# Designing an antibody against YbeY

Our target was the endoribonuclease YbeY from a Tissierellia bacterium. The site spanned several strands and their neighboring helices and loops, a surface mixing aromatic and acidic side chains.

Here is the target sequence: MTIYYDGQDKLTPEQKDWIERALETVFRVEGLDQAGEVSISFMDDEAIRQLNLEYRQLDATTDVLSFPQLESLAEAKALDYLFLGDIVINLDQVARQAGEYGHSQARELSYLTVHSLYHLLGFDHLEDDDKQQMRQKEKVIMELLEEI

And here is the starting antibody Fv: VH: DVQLQESGPSLVKPSQTLSLTCSVTGDVNSNEPWSWIRKFPGNRLEYMGYVASDDYIYYNPSLKSRISITRDTSKNQYYLDLNSVTTEDTATYYCANMRLHYWGQGTLVTVSA VL: DIVLTQSPATLSVTPGNSVSLSCRASQSFIIKLHWYQQKSHESPRLLIKFVAILASGIPSRFSGSGSGTDFTLSINSVETEDFGMYFCQQKRQPRVTFGGGTKLEIK

Predicted structure:
């Protein structure tokens, strides 16, 4: 899986490594072995707020935005090459959340990457049952990343 | 920073193969995919295709029977071959990264008898 | 395929005036739309990414907006260095397409 990074040379090699491990772990757990592409862009509060307004009509900051090209995990498993879509991460929010929860920024980036990947695979959290499924999948991935 | 330079012949005869090289220098990420784009005399841009770091290749369907994009990661060089050219292939050819943020200077290739 | 139609093809403007350049997509799906500038004898330069986000180093007189099928590049108080070609571009991997371009020239 090829990751196309945009705009932020602020990431340490460790942070990129954790993002890449997160993607590999999700693929392994979900039974995805295809090659493919995903883009990850890093923005500040002001930029992601404007993006959220333009695409979701919400004039508010957020920690992440996801733009899927797939509708479901079943579709992903049927394809030979995966075009997952785009992830936009708010680095200002990463720093605040890492400080608030007592985690490294790398751990927080890993969580947001996992969360966004499940959105790109067609999972959502609009209803309570969907929320529980998605959070359980995220929990499994995060526990596996901590064993590394 | 990344720097790109296209090289190859400026004149190609009809029915021949147009062959260009893109050399990438600077802060090169060997996993970065690279694209070829051309601009026709009427200022129309055409995206030709790309080669990804896992050797996935995309060709514009309008070119797919004539185009080949390859790479040599040990040299940080990327290659375009366009077969069976006609005068309609006269254009300025650019290489660029996948996000189209870094572009070469472009090289004009004229197809003429 | 998504077709991007830019209008007008040529726009003549006196420096100091403001202009708007149009890009219309053939489909209403949400488009990852970007804008590029190309001056004479130069390579294209990214101006605006994701409809509205200024690229690094781009002056604030440039702005982008739009949704659905209709997108606009605005230049507030055109400067002499702004003359050249402007292209919109969409990206839905693996497909990449460009608009036909708008030439901004001195009146």
């Amino acid at each position: 899986m090829t990751i196309y990074y945009d705009g932020q040379d602020k990431l340490t090699p460790e942070q990129k490594d954790w993002i890449e491990r997160a993607l590999e772990t999700v693929f392994r757990v979900e039974g995805l072995d295809q090659a493919g592409e995903v883009s990850i862009s890093f923005m500040d509060d002001e930029a992601i707020r404007q993006l959220n307004l333009e695409y979701r009509q919400l004039d508010a900051t957020t920690d992440v935005l996801s733009f899927p090209q797939l509708e479901s995990l079943a579709e992903a498993k049927a394809l030979d090459y995966l075009f997952l879509g785009d992830i936009v991460i708010n680095l200002d929010q990463v720093a605040r959340q890492a400080g608030e929860y007592g985690h490294s920024q790398a751990r927080e980036l890993s969580y947001l990457t996992v969360h966004s990947l499940y959105h790109l695979l067609g999972f959502d959290h609009l209803e309570d049952d969907d929320k529980q499924q998605m959070r359980q999948k995220e929990k499994v991935i995060m526990e596996l990343l901590e064993e590394i | 920073d990344v720097q790109l330079q296209e090289s190859g012949p400026s004149l190609v005869k009809p029915s021949q193969t147009l062959s260009l090289t893109c050399s990438v220098t600077g802060d090169v990420n060997s996993n970065e995919p690279w694209s070829w784009i051309r601009k026709f005399p009427g200022n129309r841009l055409e995206y030709m295709g790309y080669v990804a770091s896992d050797d996935y290749i995309y060709y514009n369907p309008s070119l797919k029977s004539r185009i080949s994009i390859t790479r040599d990661t040990s040299k940080n060089q990327y290659y375009l071959d366009l077969n069976s050219v006609t005068t309609e292939d006269t254009a300025t050819y650019y290489c660029a990264n996948m996000r189209l943020h870094y572009w070469g200077q472009g090289t004009l290739v004229t197809v003429s008898a | 395929d998504i077709v991007l139609t830019q209008s007008p093809a040529t726009l003549s403007v006196t420096p100091g005036n403001s202009v708007s350049l149009s890009c219309r997509a053939s489909q209403s799906f949400i488009i990852k739309l970007h804008w590029y500038q190309q001056k004479s004898h130069e390579s294209p330069r990214l101006l605006i990414k994701f409809v509205a986000i200024l690229a690094s180093g781009i002056p604030s007189r440039f702005s982008g907006s739009g949704s659905g099928t209709d997108f606009t590049l605005s230049i507030n108080s055109v400067e002499t260095e702004d003359f050249g070609m402007y292209f919109c571009q969409q990206k839905r991997q693996p497909r990449v397409t460009f608009g036909g371009g708008t030439k901004l020239e001195i009146k």

The structures and binding effects that follow may be plausible, but all were computed, not measured. Numbering runs sequentially along each chain, without an antibody scheme. Antibody residues are labeled heavy or light, and all others belong to the target. Each variant was made from, and compared with, the best design so far, which we'll call the parent.

## 1. Light I53Y + light Q93L

Light Ile53, in CDR-L2, rested against the target's helical Ala47 and Gln50. Light Gln93, in CDR-L3, hydrogen-bonded to Glu37, touched Phe83 and bonded through its backbone to Gln69.

Predicted affinity decreased sharply. No reliable pose emerged, so we can only infer a cause: leucine cannot make glutamine's side-chain hydrogen bonds, and tyrosine may have crowded the helix.

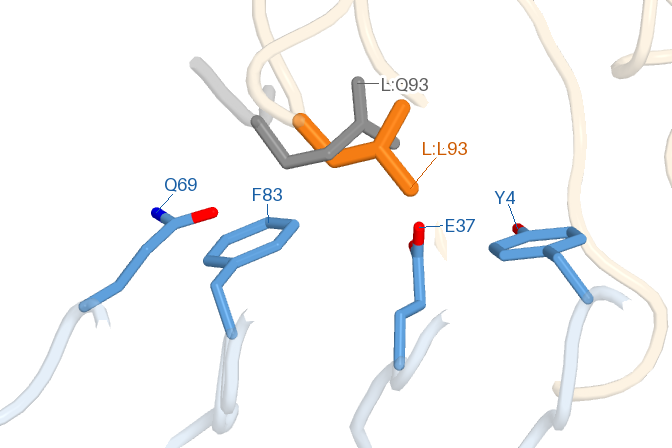
Light Q93L, with the old side chain gray, the new one orange, and target Tyr4, Glu37, Gln69 and Phe83 blue. Each close-up shows one of several predicted models, with close polar atoms joined by dashes; the text goes by what most predictions agree on, which may be fewer bonds.

## 2. Light I53H + light Q93A

Now histidine replaced the isoleucine beside Ala47 and Gln50, and alanine replaced the glutamine that reached Glu37.

This variant underperformed badly in silico, and its placement was uncertain. Alanine also lacks a polar side chain, though histidine may have contributed by fitting the helix poorly.

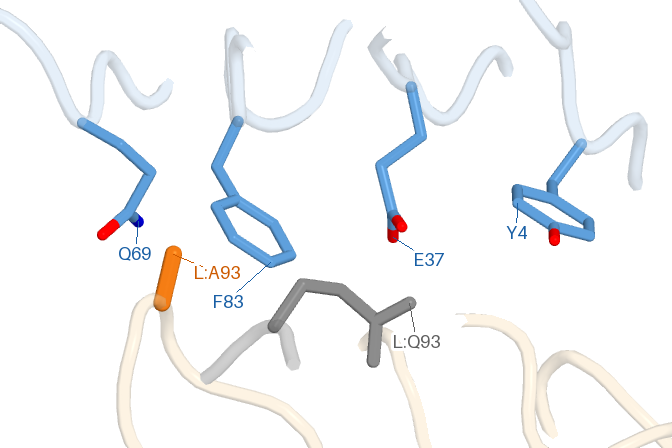
Light Q93A beside target Tyr4, Glu37, Gln69 and Phe83.

## 3. Heavy Y56F + light Q93S

Heavy Tyr56, in CDR-H2, lay against Tyr81 and Phe83. It lost its hydroxyl, while light Gln93, Glu37's partner, became a shorter polar residue.

The result was a large decrease in predicted affinity, again without a trustworthy pose. Serine may have been too short to reach Glu37. Losing light Gln93 was the common thread so far, although it was never changed alone.

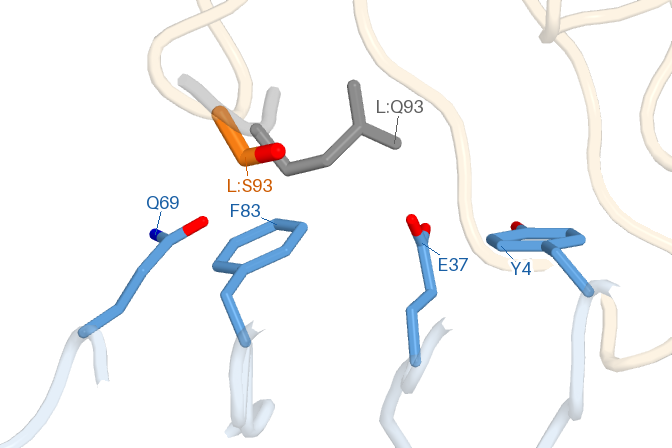
Light Q93S, laid onto the parent's pose, with target Tyr4, Glu37, Gln69 and Phe83.

## 4. Heavy N29D + heavy A52N + light I31V

Heavy Asn29 had no stable contact, heavy Ala52 only grazed Tyr4, Glu37 and Tyr81, and light Ile31 hydrogen-bonded through its backbone to Tyr55.

The variant outperformed the start in silico and became the parent. Heavy Asn52 hydrogen-bonded to Glu37 and Tyr81, light Val31 kept the backbone bond and touched Phe67, and heavy Asp29 stayed unengaged. Some heavy-chain contacts with Thr2, Tyr4 and Tyr5 dropped out. Placing an amide among polar neighbors plausibly helped, but we cannot separate the three mutations.

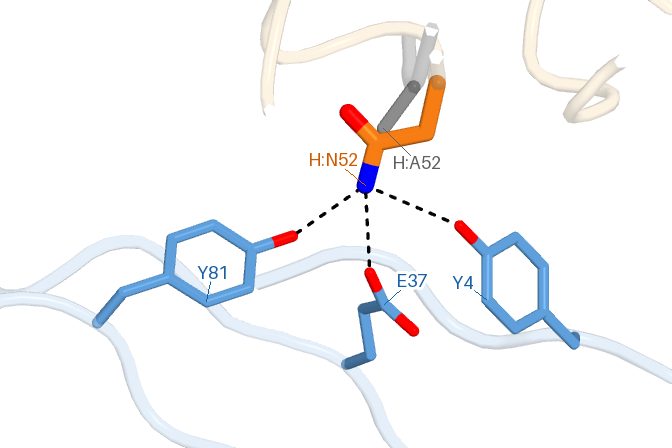
Heavy A52N among target Tyr4, Glu37 and Tyr81.

## 5. Heavy E32D + heavy R99H

Heavy Glu32, in CDR-H1, had no regular partner. Heavy Arg99, in CDR-H3, leaned on Tyr4 and hydrogen-bonded to the backbone of Tyr5.

Predicted affinity increased, and both mutations were carried forward. Heavy His99 lay along Tyr4, Tyr5 and Asp6, hydrogen-bonding to their backbone, while heavy Asp32 brushed Tyr4 and Tyr5. A compact ring may have suited this strand better than a long, flexible arginine, though either mutation could have contributed.

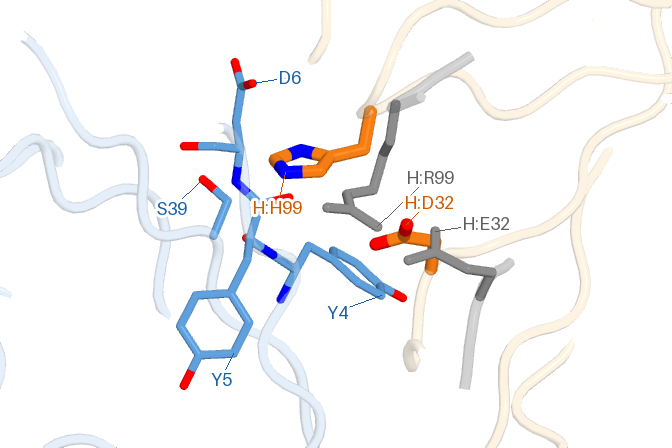
Heavy R99H + heavy E32D with target Tyr4, Tyr5, Asp6 and Ser39.

## 6. Heavy P33A + light I53V

Two nonpolar residues got smaller here: heavy Pro33, which touched Tyr4, and light Ile53, which touched Ala47 and Gln50.

The pair outperformed the parent in silico and was kept. Heavy Ala33 still met Tyr4, and heavy Met98 regained its contact with that ring. Light Val53 now sat against Met43 and Ala47. Perhaps the smaller residues let the loops settle more comfortably on the target.

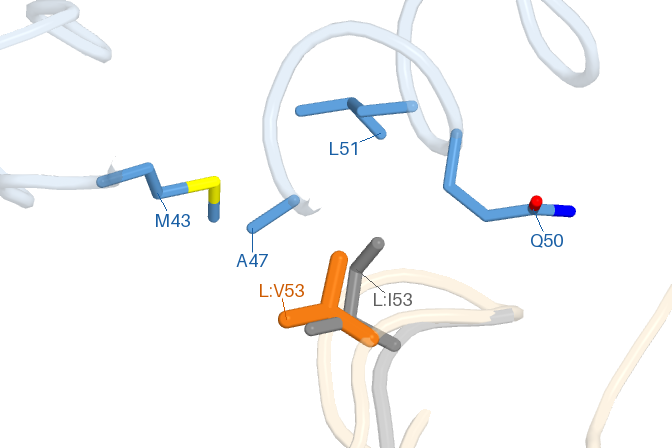
Light I53V near target Met43, Ala47, Gln50 and Leu51.

## 7. Heavy Y56F + heavy M98H + light A52V

All three were packing positions: heavy Tyr56 against Tyr81 and Phe83, heavy Met98 against Tyr4, and light Ala52 against Gln50 and Glu54.

Predicted affinity was essentially unchanged, so the parent stayed. Each replacement kept those partners, and light Val52 added Leu51, but heavy His99 lost its packing against Tyr4. Small gains and losses may have canceled.

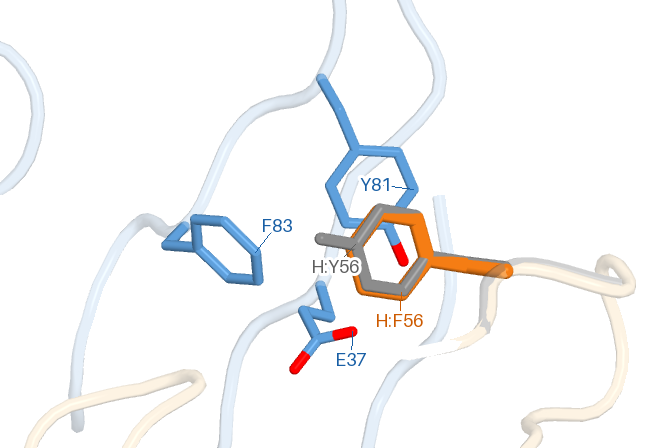
Heavy Y56F beside target Glu37, Tyr81 and Phe83.

## 8. Heavy M98H + light A52V

This variant left heavy Tyr56 alone and changed only the methionine on Tyr4 and the alanine on Gln50 and Glu54.

It ran level with the parent in silico and was set aside. Light Val52 again reached Leu51, while heavy His99 came off Tyr4 and light Arg92 lost a hydrogen bond to the Gln69 backbone. Notice that extra packing brought no evident net benefit.

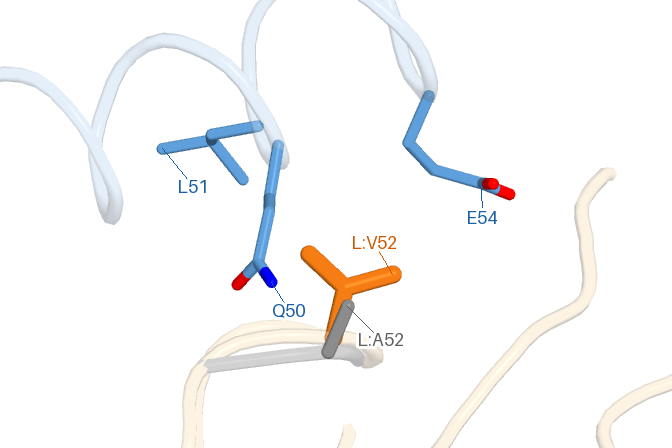
Light A52V against target Gln50, Leu51 and Glu54.

## 9. Heavy Y56F + heavy M98H + light K91R

The two heavy residues touched the target's aromatic rings as before, whereas light Lys91 had no lasting contact.

Predicted affinity held steady, and nothing was adopted. Heavy Phe56 and heavy His98 preserved the packing, and heavy His99 traded Tyr4 for Asp6. Light Arg91 found no partner either, which probably made that swap unimportant.

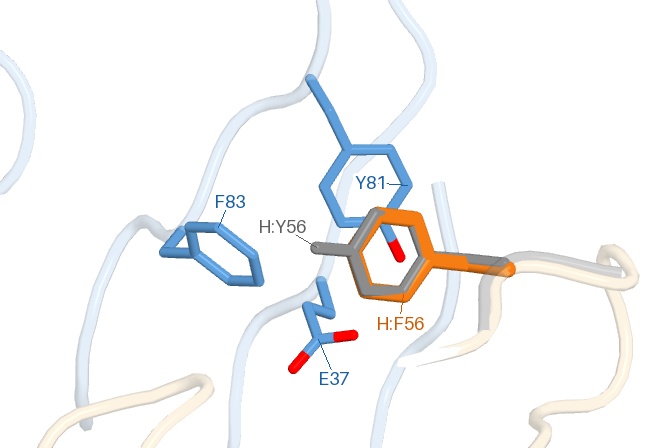
Heavy Y56F with target Glu37, Tyr81 and Phe83.

## 10. Heavy Y50N + light V51I

Heavy Tyr50, in CDR-H2, hydrogen-bonded to Glu37. Light Val51 only skimmed Glu54.

Predicted affinity decreased steeply. Heavy Asn50 made no stable contact, while light Ile51 remained marginal. Heavy Asn52 also lost a hydrogen bond to Tyr4, and light Arg92 let go of Gln69. The likelier cause was that asparagine could not span the distance to Glu37, although the added bulk in the light chain may have mattered.

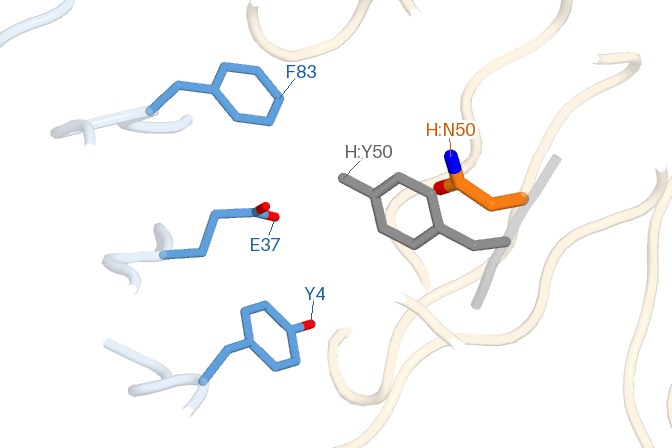
Heavy Y50N near target Tyr4, Glu37 and Phe83.

## 11. Heavy S53P + heavy D54T + heavy Y56F

Within CDR-H2, heavy Ser53 grazed Thr2, heavy Asp54 hydrogen-bonded to it, and heavy Tyr56 met Tyr81 and Phe83.

The variant roughly matched the parent in silico and did not replace it. Heavy Pro53 pressed against Thr2, heavy Thr54 only brushed Thr2 and Tyr81, and heavy Phe56 kept both aromatic partners. The Thr2 hydrogen bond seemed dispensable, or else the new packing made up for it.

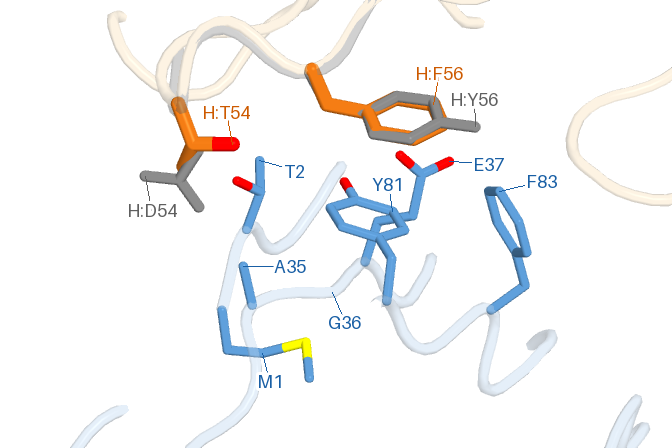
Heavy Y56F + heavy D54T with target residues including Thr2, Glu37, Tyr81 and Phe83.

## 12. Heavy W34Y + heavy Y56F

Heavy Trp34, which had no consistent target contact, was changed along with the tyrosine facing Tyr81 and Phe83.

There was no appreciable change in predicted affinity, and the parent remained. Heavy Tyr34 stayed unengaged and heavy Phe56 packed as before, so these aromatic exchanges apparently left the interface intact.

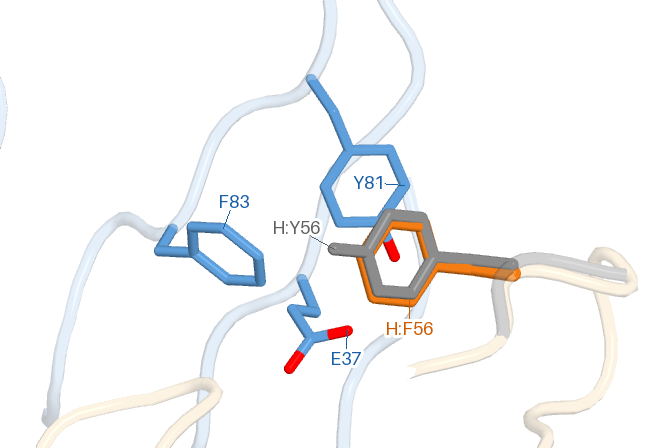
Heavy Y56F alongside target Glu37, Tyr81 and Phe83.

## 13. Heavy S53P + heavy M98H

Heavy Ser53 lay just within reach of Thr2, and heavy Met98 rested on Tyr4.

In silico, this was about a tie, so neither mutation was kept. Heavy Pro53 packed against Thr2 and heavy His98 against Tyr4, while heavy His99 shifted from Tyr4 to Asp6. Hydrogen bonds from heavy Asn52 to Glu37 and from light Arg92 to Gln69 disappeared, possibly offsetting any gain.

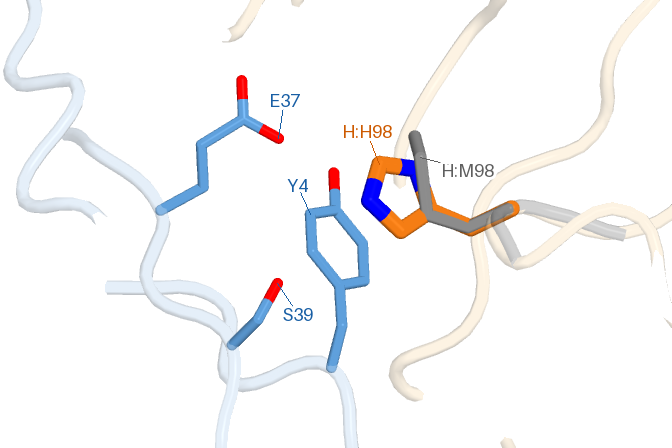
Heavy M98H near target Tyr4, Glu37 and Ser39.

## 14. Heavy Y56W + light A52G

The ring facing Tyr81 and Phe83 grew larger, and the methyl group touching Gln50 and Glu54 was removed.

Predicted affinity hardly moved, leaving the parent in place. Heavy Trp56 kept both partners, light Gly52 only grazed Gln50, and heavy His99 lost its Tyr4 packing. Both mutated positions appeared tolerant of changes in size.

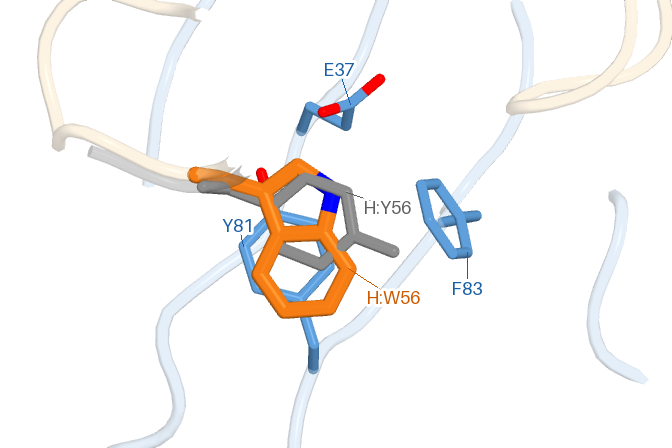
Heavy Y56W beside target Glu37, Tyr81 and Phe83.

## 15. Heavy Y56F + light K91R

Here two conservative mutations were paired, at the tyrosine on Tyr81 and Phe83 and at the unpartnered light Lys91.

The variant performed on a par with the parent in silico and was not retained. Contacts were unchanged, suggesting that the hydroxyl of heavy Tyr56 contributed little.

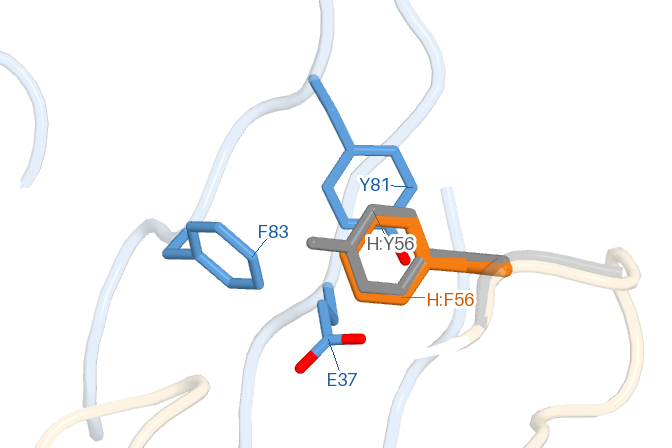
Heavy Y56F and target Glu37, Tyr81 and Phe83.

## 16. Heavy Y50R + heavy Y56F + light V51D

Charged residues replaced heavy Tyr50, which bonded to Glu37, and light Val51, which skimmed Glu54. The ring on Tyr81 and Phe83 again became phenylalanine.

This combination underperformed the parent in silico. Heavy Arg50 formed a salt bridge with Glu37 and heavy Phe56 kept its packing, but light Asp51 sat against the like-charged Glu54. Hydrogen bonds around CDR-H2 rearranged, and heavy His99 left Tyr4. Repulsion, loss of the tyrosine, or both may have outweighed the salt bridge.

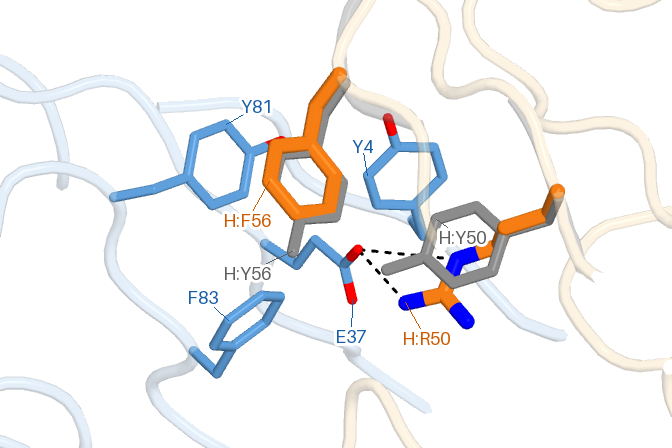
Heavy Y56F + heavy Y50R with target Tyr4, Glu37, Tyr81 and Phe83.

## 17. Heavy D29N + heavy N52A + heavy H99R

These mutations restored three starting residues. In the parent, heavy Asp29 hydrogen-bonded to Gln8, heavy Asn52 bonded to Tyr4, Glu37 and Tyr81, and heavy His99 rested on Tyr4.

A large decrease in predicted affinity followed. Heavy Asn29 lost Gln8, and heavy Ala52 merely brushed Tyr4 and Glu37. Heavy Arg99 engaged Tyr5 and Asp6, and heavy Asp54 switched from Thr2 to Tyr81. Dismantling the polar network was a likely cause, though each mutation's share remained unknown.

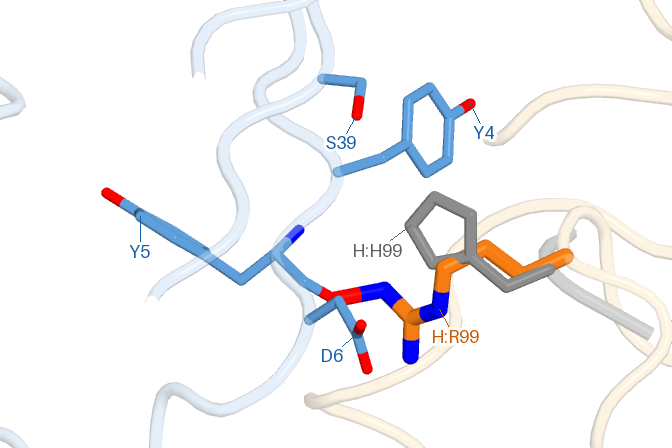
Heavy H99R with target Tyr4, Tyr5, Asp6 and Ser39.

## What this target wants

The best design was variant 6, which far outperformed the start in silico and had a confidently modeled interface. It carried heavy N29D + E32D + P33A + A52N + R99H and light I31V + I53V.

Here is its sequence: VH: DVQLQESGPSLVKPSQTLSLTCSVTGDVDSNDAWSWIRKFPGNRLEYMGYVNSDDYIYYNPSLKSRISITRDTSKNQYYLDLNSVTTEDTATYYCANMHLHYWGQGTLVTVSA VL: DIVLTQSPATLSVTPGNSVSLSCRASQSFIVKLHWYQQKSHESPRLLIKFVAVLASGIPSRFSGSGSGTDFTLSINSVETEDFGMYFCQQKRQPRVTFGGGTKLEIK

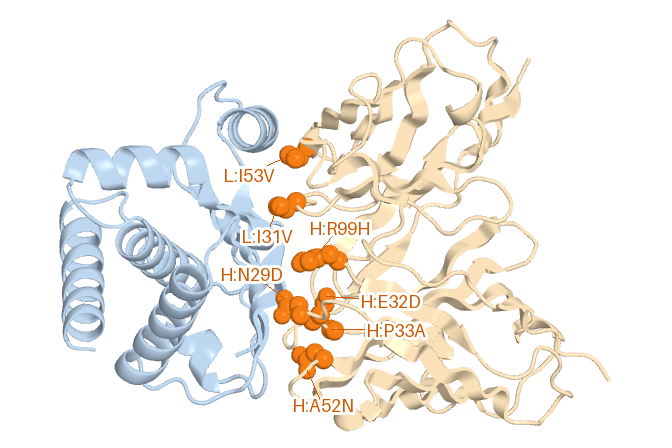
The final complex, with the target pale blue, the antibody pale orange and the side chains that differ from the start as orange spheres.

So what should we take away? The predictions favored surrounding target Glu37 with neutral hydrogen-bonding side chains long enough to reach it: heavy Tyr50, heavy Asn52 and light Gln93. Around Tyr4 they favored heavy Ala33 and heavy His99, with heavy Asp29 reaching Gln8 nearby. Modest nonpolar side chains suited light 31, facing Tyr55 and Phe67, and light 53, facing Met43 and Ala47. All these preferences were inferred from grouped mutations.

The modeled interface also rested on salt bridges from light Lys32 to Asp86 and light Lys49 to Asp6, and on light Phe50 against Ser41, Met43 and Leu51, although none of these was varied. There was latitude elsewhere: tyrosine, phenylalanine or tryptophan at heavy 56, methionine or histidine at heavy 98, and glycine, alanine or valine at light 52.

The predictions argued against shortening Glu37's partners or removing their polar groups. More tentatively, they disfavored arginine at heavy 50, a ring at light 53, and an acid at light 51 beside target Glu54.